# Mutations in a minibinder against a Nocardioides DUF3263 protein

The target is a DUF3263 domain-containing protein from Nocardioides.

Target sequence: MEAITEGLTEFDREILELERQWWKYPAAKESAIRERWDISATRYYQLLNVLIDRPEALEYDPMLVRRLHRVRDARRDRRSQDRALST

Starting binder sequence: MSKKEKLIEVLKELRDIVEEVLKNPKSFKKYVDEIAKSLNKIMSLGKNLPPSIIELLDQLFDIGDEIFEPGSKYNEKLLKKMRDLIEKIIKKLQ

The predicted pose of the binder on its target:
Amino acid sequence: MEAITEGLTEFDREILELERQWWKYPAAKESAIRERWDISATRYYQLLNVLIDRPEALEYDPMLVRRLHRVRDARRDRRSQDRALST
Amino acid sequence: MSKKEKLIEVLKELRDIVEEVLKNPKSFKKYVDEIAKSLNKIMSLGKNLPPSIIELLDQLFDIGDEIFEPGSKYNEKLLKKMRDLIEKIIKKLQ
């Protein structure tokens, strides 16, 4: 249980630190996540999605959080485009 | 060494790596981890800067995200954009 209700936990900051790195290979990133926290990639990305929308994350590292929003938006646009073409 | 001077040093290192890859595209695989490390350092150092420089850094990081998009391959146009943007940032910092 995190003691801080208004700020980022150490776990939150560690997630952001891992995201600051550029990962060429998804398998390597997923292995690092498993090794460090023993959670699945699916669970990790669920946590990350919630985290980067929190105002505290933006305050902590604005450049990173803005970047992660851009990456997520670009991926969502591609999925929407691909789905429209497929259906 | 000041944070600004360190940022310029890392930008120059990244530029040199990108120039080497452009001259020898087969070397891209060899240097991909160094490119990633340099971008990470630049992001860490890119604080308390004028908005015009922050905007250019954001563009640099967006190019990085395109280069590192899963499934992507060597892209000469992206690397040339990265080189040109790095030069522009260095000039503004000096």

All structures and binding outcomes described here are computed predictions rather than measurements.

## Trial 1: E69T

Glu69, on the binder's third helix, forms salt bridges with target Arg75 and Arg78. E69T is predicted to weaken binding relative to the starting design. Threonine makes neither bridge and only grazes target Pro26, while binder Phe68, Pro70 and Ser72 lose contacts around target Lys24 and Pro26. A short, neutral side chain probably cannot replace a carboxylate facing these arginines.

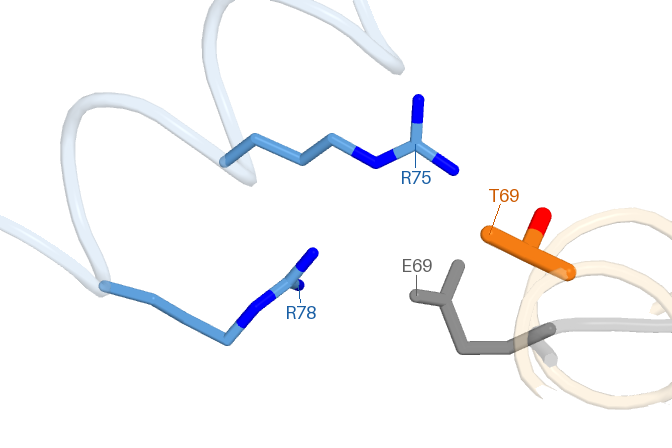
E69T beside target Arg75 and Arg78, with the old side chain in gray, the new one in orange and target residues in blue. Here and below, any dashes link polar atoms that lie close in one sampled model; the text goes by what most predictions agree on, which may be fewer bonds.

## Trial 2: L39Y

Leu39, on the binder's second helix, packs against target Trp22. Swap in L39Y and the model returns a much weaker binder. No reliable pose emerges, so the new contacts are unknown. A plausible explanation is that the rigid phenolic ring does not fit the space leucine occupies beside the tryptophan.

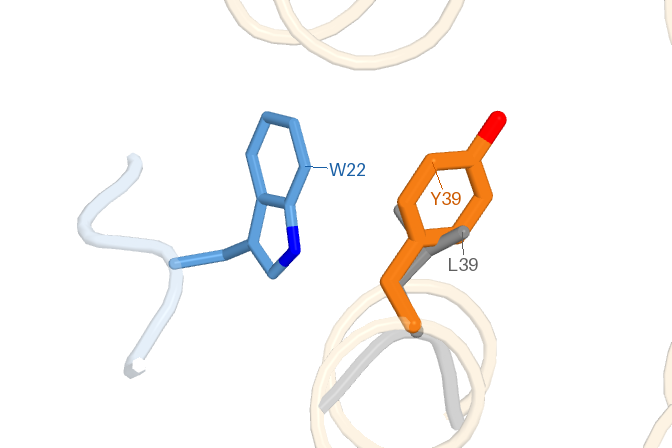
L39Y shown with target Trp22.

## Trial 3: L39I

L39I replaces the same Trp22-facing leucine with its isomer. Predicted affinity for this variant falls sharply, and again the binder cannot be placed with confidence. Isoleucine preserves size and hydrophobicity but branches closer to the backbone, which suggests that the precise shape of the side chain matters here.

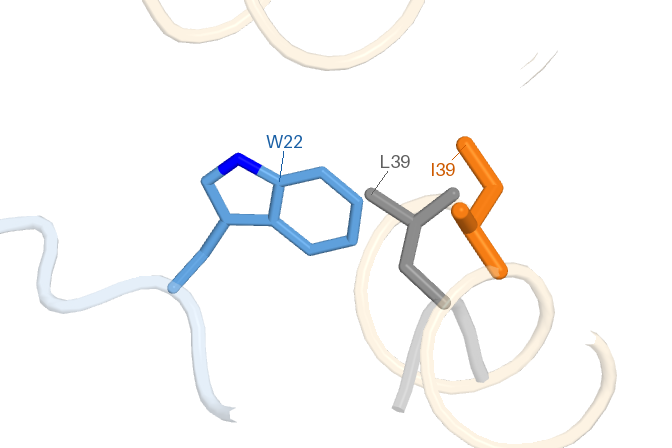
L39I shown with target Trp22.

## Trial 4: N40T and D62E

Asn40, on the binder's second helix, packs against target Arg20, while Asp62, on the third, both rests against target Arg70 and pairs with its charge. Introducing N40T and D62E lowers the binder's predicted affinity.

Thr40 hydrogen-bonds to the backbone of Arg20, but Glu62 hardly reaches Arg70, and binder Asp58 also stops packing against that arginine. The lost salt bridge may be responsible, since keeping a charge while lengthening the side chain need not preserve an ion pair. The effects of the two mutations cannot be separated, however.

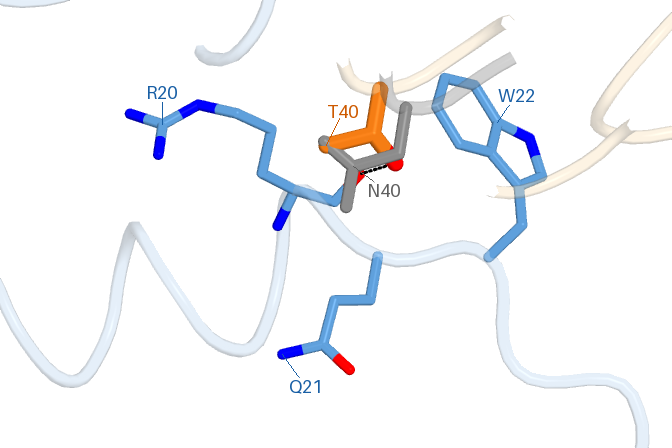
N40T shown with target Arg20, Gln21 and Trp22.

## Trial 5: M43N and E69D

Met43, on the binder's second helix, lies against target Arg20, Trp22, Met63, Leu64 and Arg67, and Glu69 pairs with target Arg75 and Arg78. With M43N and E69D, the binder appears in the model to bind less tightly.

Asp69 retains both salt bridges. Asn43 stays against Arg20 and Trp22 and hydrogen-bonds to the Arg20 backbone, but no longer reaches Met63, Leu64 or Arg67. Binder Ile54 and Leu57 also leave Met63, and Asp58 loses its bridge to target Arg66. New contacts from binder Asp33 and Asn40 to the target's Gln21–Lys24 loop apparently do not compensate. The loss of hydrophobic packing points toward M43N, although neither mutation is tested alone.

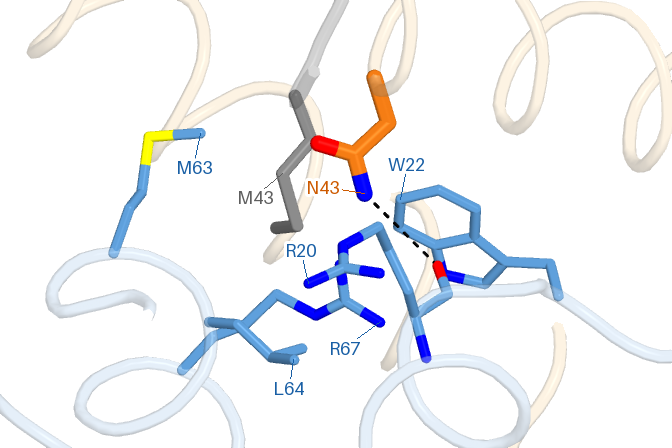
M43N shown with target Arg20, Trp22, Met63, Leu64 and Arg67.

## Trial 6: L39Q

L39Q puts a polar amide in place of the binder leucine that rests on target Trp22. The mutation is predicted to weaken binding greatly and yields no dependable pose. Glutamine is flexible but offers the indole ring less nonpolar surface. Together with the tyrosine and isoleucine results, this suggests a need for both leucine's shape and its hydrophobicity.

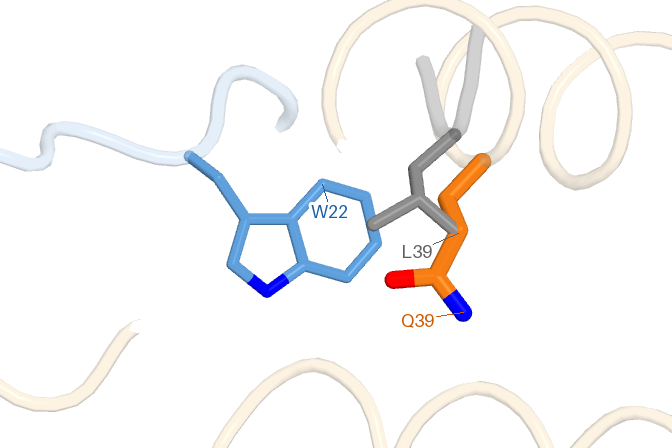
L39Q shown with target Trp22.

## Trial 7: G46P

Gly46, on the binder's second helix, only brushes target Met63. Swap in G46P and the binder is expected to bind about as well as the best design so far, which is still the starting sequence. Pro46 makes no persistent target contact, although neighboring Lys47 now packs against Met63. Proline usually disrupts helices, so its tolerance may reflect a location near the helix end and the interface edge. The mutation is not retained.

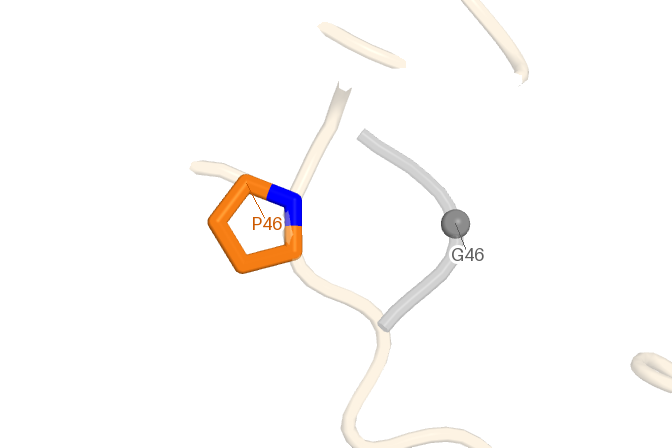
G46P, with the old binder laid onto the new pose and no target residue close enough to be drawn.

## Trial 8: L39R

L39R exchanges the binder leucine packed on target Trp22 for a long, positively charged residue. Predicted affinity for this variant drops steeply.

Arg39 packs against target Arg20 and Trp22, but brings its charge close to target Arg67. Binder Met43 loses its packing on Trp22 and Arg67, Asp58 switches its salt bridge from target Arg66 to Arg67, and both Asp58 and Phe61 gain backbone hydrogen bonds to Arg67. Charge repulsion probably adds to the cost of losing leucine's fit, which the neutral replacements also appear to pay.

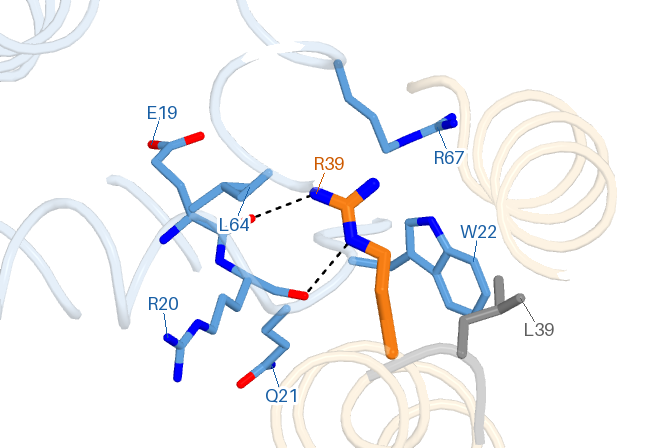
L39R among target Glu19, Arg20, Gln21, Trp22, Leu64 and Arg67.

## Trial 9: L57F

Leu57, on the binder's third helix, packs against target Met63. Introducing L57F reduces the computed affinity for the target. Phe57 still touches Met63, and binder Asn40 gains contact with target Gln21, while binder Phe68 and Ser72 lose their hold on target Lys24. The larger ring may shift how the binder sits, but these contacts do not clearly explain the decline.

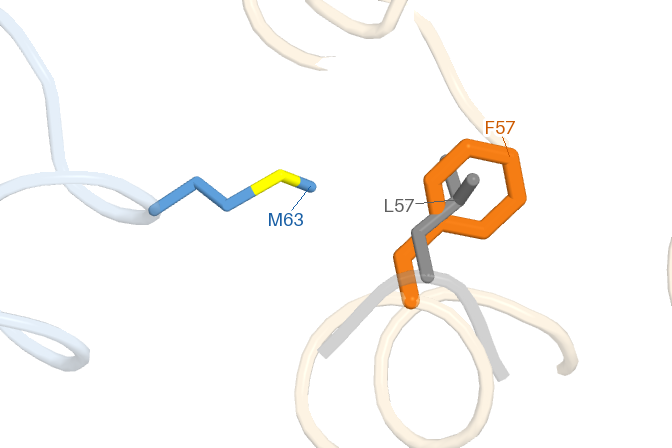
L57F shown with target Met63.

## Trial 10: N40R

N40R lengthens and adds positive charge to binder Asn40, which rests against target Arg20. With this mutation, the binder appears in the prediction to bind more tightly, and the variant becomes the best design so far.

Arg40 forms a salt bridge with target Glu17 and packs against Gln21. Its reach probably lets it exploit an acidic residue on an otherwise largely basic surface. The Lys24 contacts lost with L57F disappear here too, so their loss alone need not lower predicted affinity.

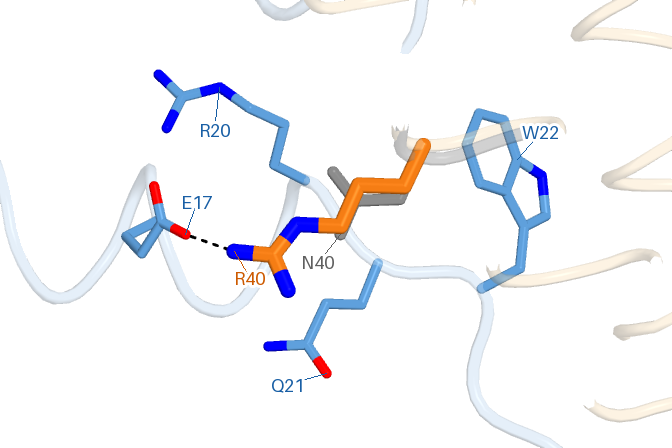
N40R shown with target Glu17, Arg20, Gln21 and Trp22.

## Trial 11: A36G

Ala36, on the binder's second helix, makes only glancing contact with target Trp22. A36G, added to the N40R design, is predicted to improve binding and is carried forward.

Gly36 touches Trp22 just as lightly, and the gains lie elsewhere: binder Ile67 and Glu69 make backbone hydrogen bonds to target Lys24, and Phe68 packs against it again. Although glycine tends to destabilize helices, removing the methyl group may let the target's loop settle closer to the binder.

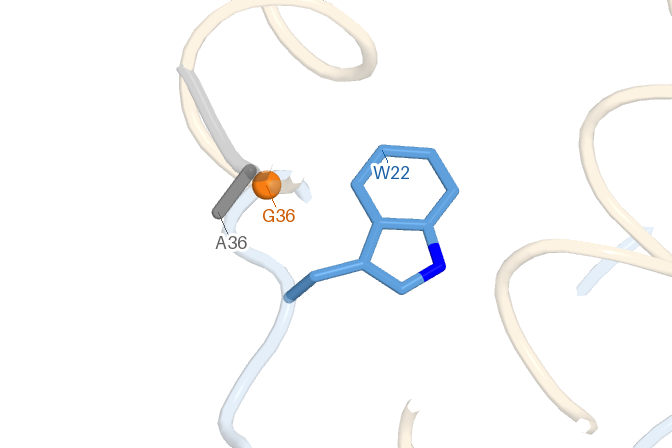
A36G shown with target Trp22.

## Trial 12: I54Q and D58L

On the binder's third helix, Ile54 packs against target Met63. Asp58 forms a salt bridge with target Arg66 and meets Arg70 through packing and a backbone hydrogen bond. Swap in I54Q and D58L and the result is a stronger predicted binder, so both join N40R and A36G in the best design so far.

Gln54 keeps the Met63 contact and hydrogen-bonds to Arg66, while Leu58 packs against target Met63, Arg66, Arg67 and Arg70. Binder Asp33 and Glu55 gain salt bridges to target Lys24 and Arg70, respectively, and Met43 packs on target Arg20, though binder Arg40, Asp62 and Asp65 each lose some packing. Arginine has an aliphatic stem as well as a charged tip, so leucine may cover the stems while glutamine supplies a polar partner for Arg66. The credit belongs to the pair, since neither is tested separately.

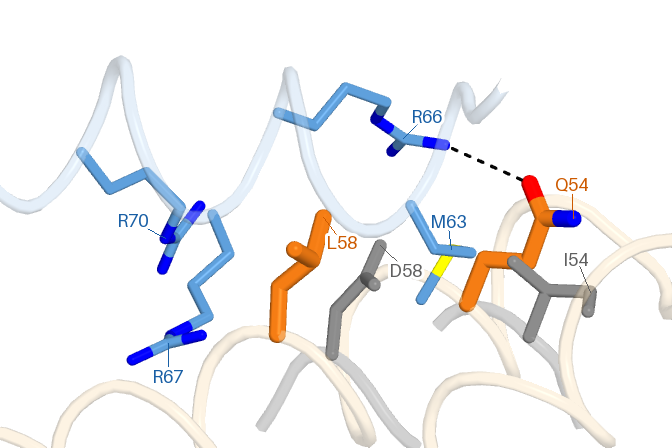
D58L and I54Q shown with target Met63, Arg66, Arg67 and Arg70.

## Trial 13: L58F and F61W

Binder Leu58 lies against target Met63, Arg66, Arg67 and Arg70, and Phe61, a helical turn away, against Trp22, Met63 and Arg67. Predicted affinity for the variant carrying L58F and F61W falls far below that of the best design so far. No trustworthy pose is obtained. Enlarging both side chains may overcrowd the center of the interface, although either mutation could be responsible.

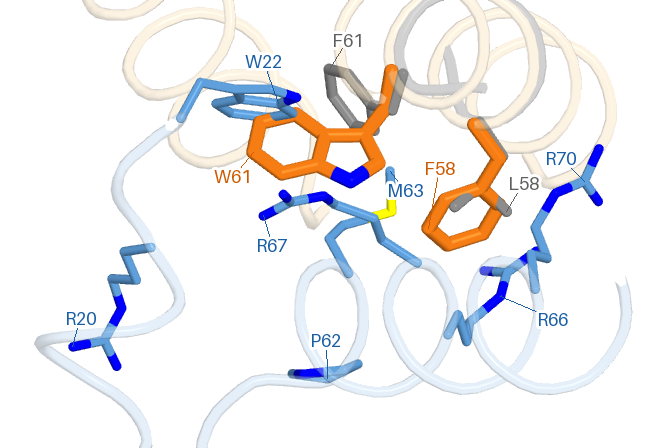
L58F and F61W laid onto the earlier design's pose, with target Arg20, Trp22, Pro62, Met63, Arg66, Arg67 and Arg70.

## Trial 14: D65M

Asp65, on the binder's third helix, hydrogen-bonds to target Trp22, forms a salt bridge with Arg67, and packs against Trp22 and Val71. Introducing D65M greatly lowers the predicted affinity and leaves the pose uncertain. Methionine can offer packing but cannot reproduce the carboxylate's polar interactions, which probably tie the target's loop and helix to one point on the binder.

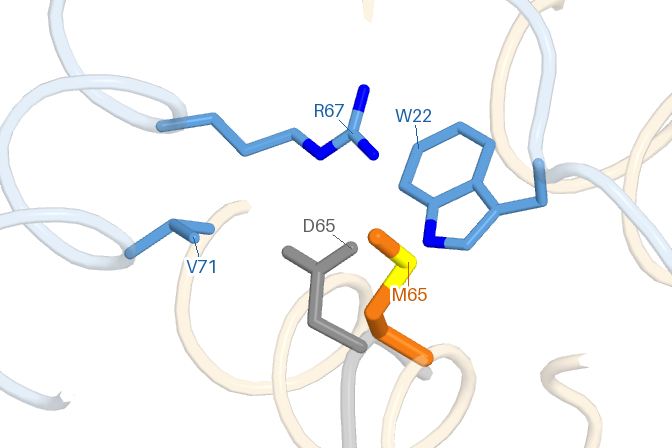
D65M laid onto the earlier design's pose, with target Trp22, Arg67 and Val71.

## Trial 15: K47M

Lys47, on the binder's second helix, only skims target Met63. With K47M, the binder appears in the model to bind about as tightly as before, and the mutation is not kept. Met47 makes no lasting target contact, so the position is probably too peripheral for added hydrophobicity to help.

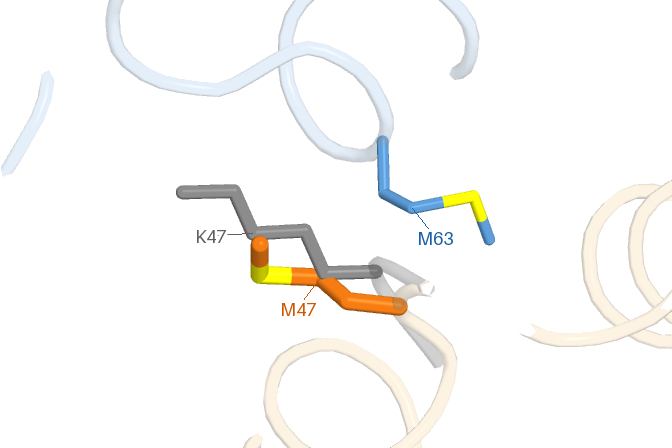
K47M shown with target Met63.

## Trial 16: G36F

G36F places an aromatic ring at binder Gly36, which lightly touches target Trp22. The mutation is predicted to weaken binding severely. Phe36 does pack against Trp22, but binder Met43 loses contact with target Arg20, and Ser72 loses its hydrogen bond to the backbone of target Lys24. With glycine favored over alanine and far over phenylalanine, the likely need here is clearance for the target's loop.

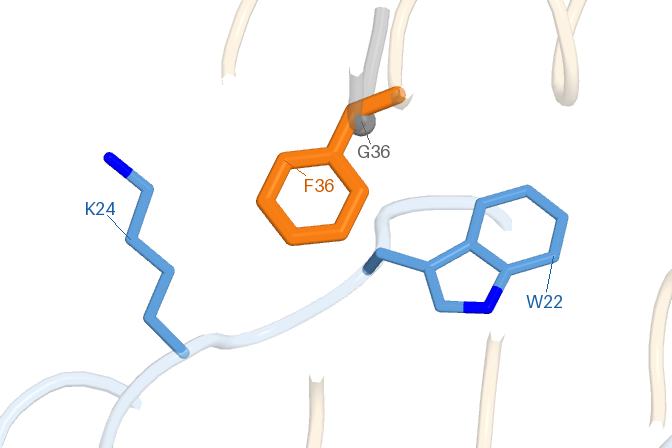
G36F shown with target Trp22 and Lys24.

## The final design

The best design overall carries A36G, N40R, I54Q and D58L. It is predicted to bind far better than the starting design, with a confidently modeled interface.

Final binder sequence: MSKKEKLIEVLKELRDIVEEVLKNPKSFKKYVDEIGKSLRKIMSLGKNLPPSIQELLLQLFDIGDEIFEPGSKYNEKLLKKMRDLIEKIIKKLQ

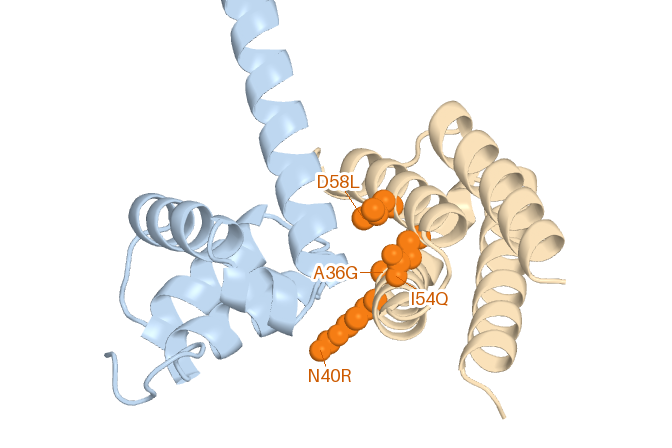
The whole final complex, with the target in pale blue, the binder in pale orange and side chains that differ from the start as orange spheres.

## What the target wants from a binder

The predictions favor a closely fitted hydrophobic center, with binder Leu39, Met43, Leu57, Leu58 and Phe61 covering target Trp22, Met63 and nearby arginine stems. Position 39 accepts none of the tested alternatives to leucine, and position 36 does best with no side chain.

Around this center, they favor well-placed polar partners: binder Asp65 for target Trp22 and Arg67, Arg40 for Glu17, and an acid at position 69 for Arg75 and Arg78. Binder Gln54, favored together with Leu58, meets target Arg66, while Glu55 and Asp62 pair with target Arg70, and Asp33, Phe68 and Ser72 engage target Lys24.

The predictions disfavor bulkier rings at binder positions 36, 39 and 57, or at 58 and 61 together, as well as positive charge at 39 and neutral replacements for the acids at 65 and 69. A short polar residue at 43 and a longer acid at 62 are also suspect, though each appears only in a double mutant. The mutations tried at peripheral positions 46 and 47 make little predicted difference.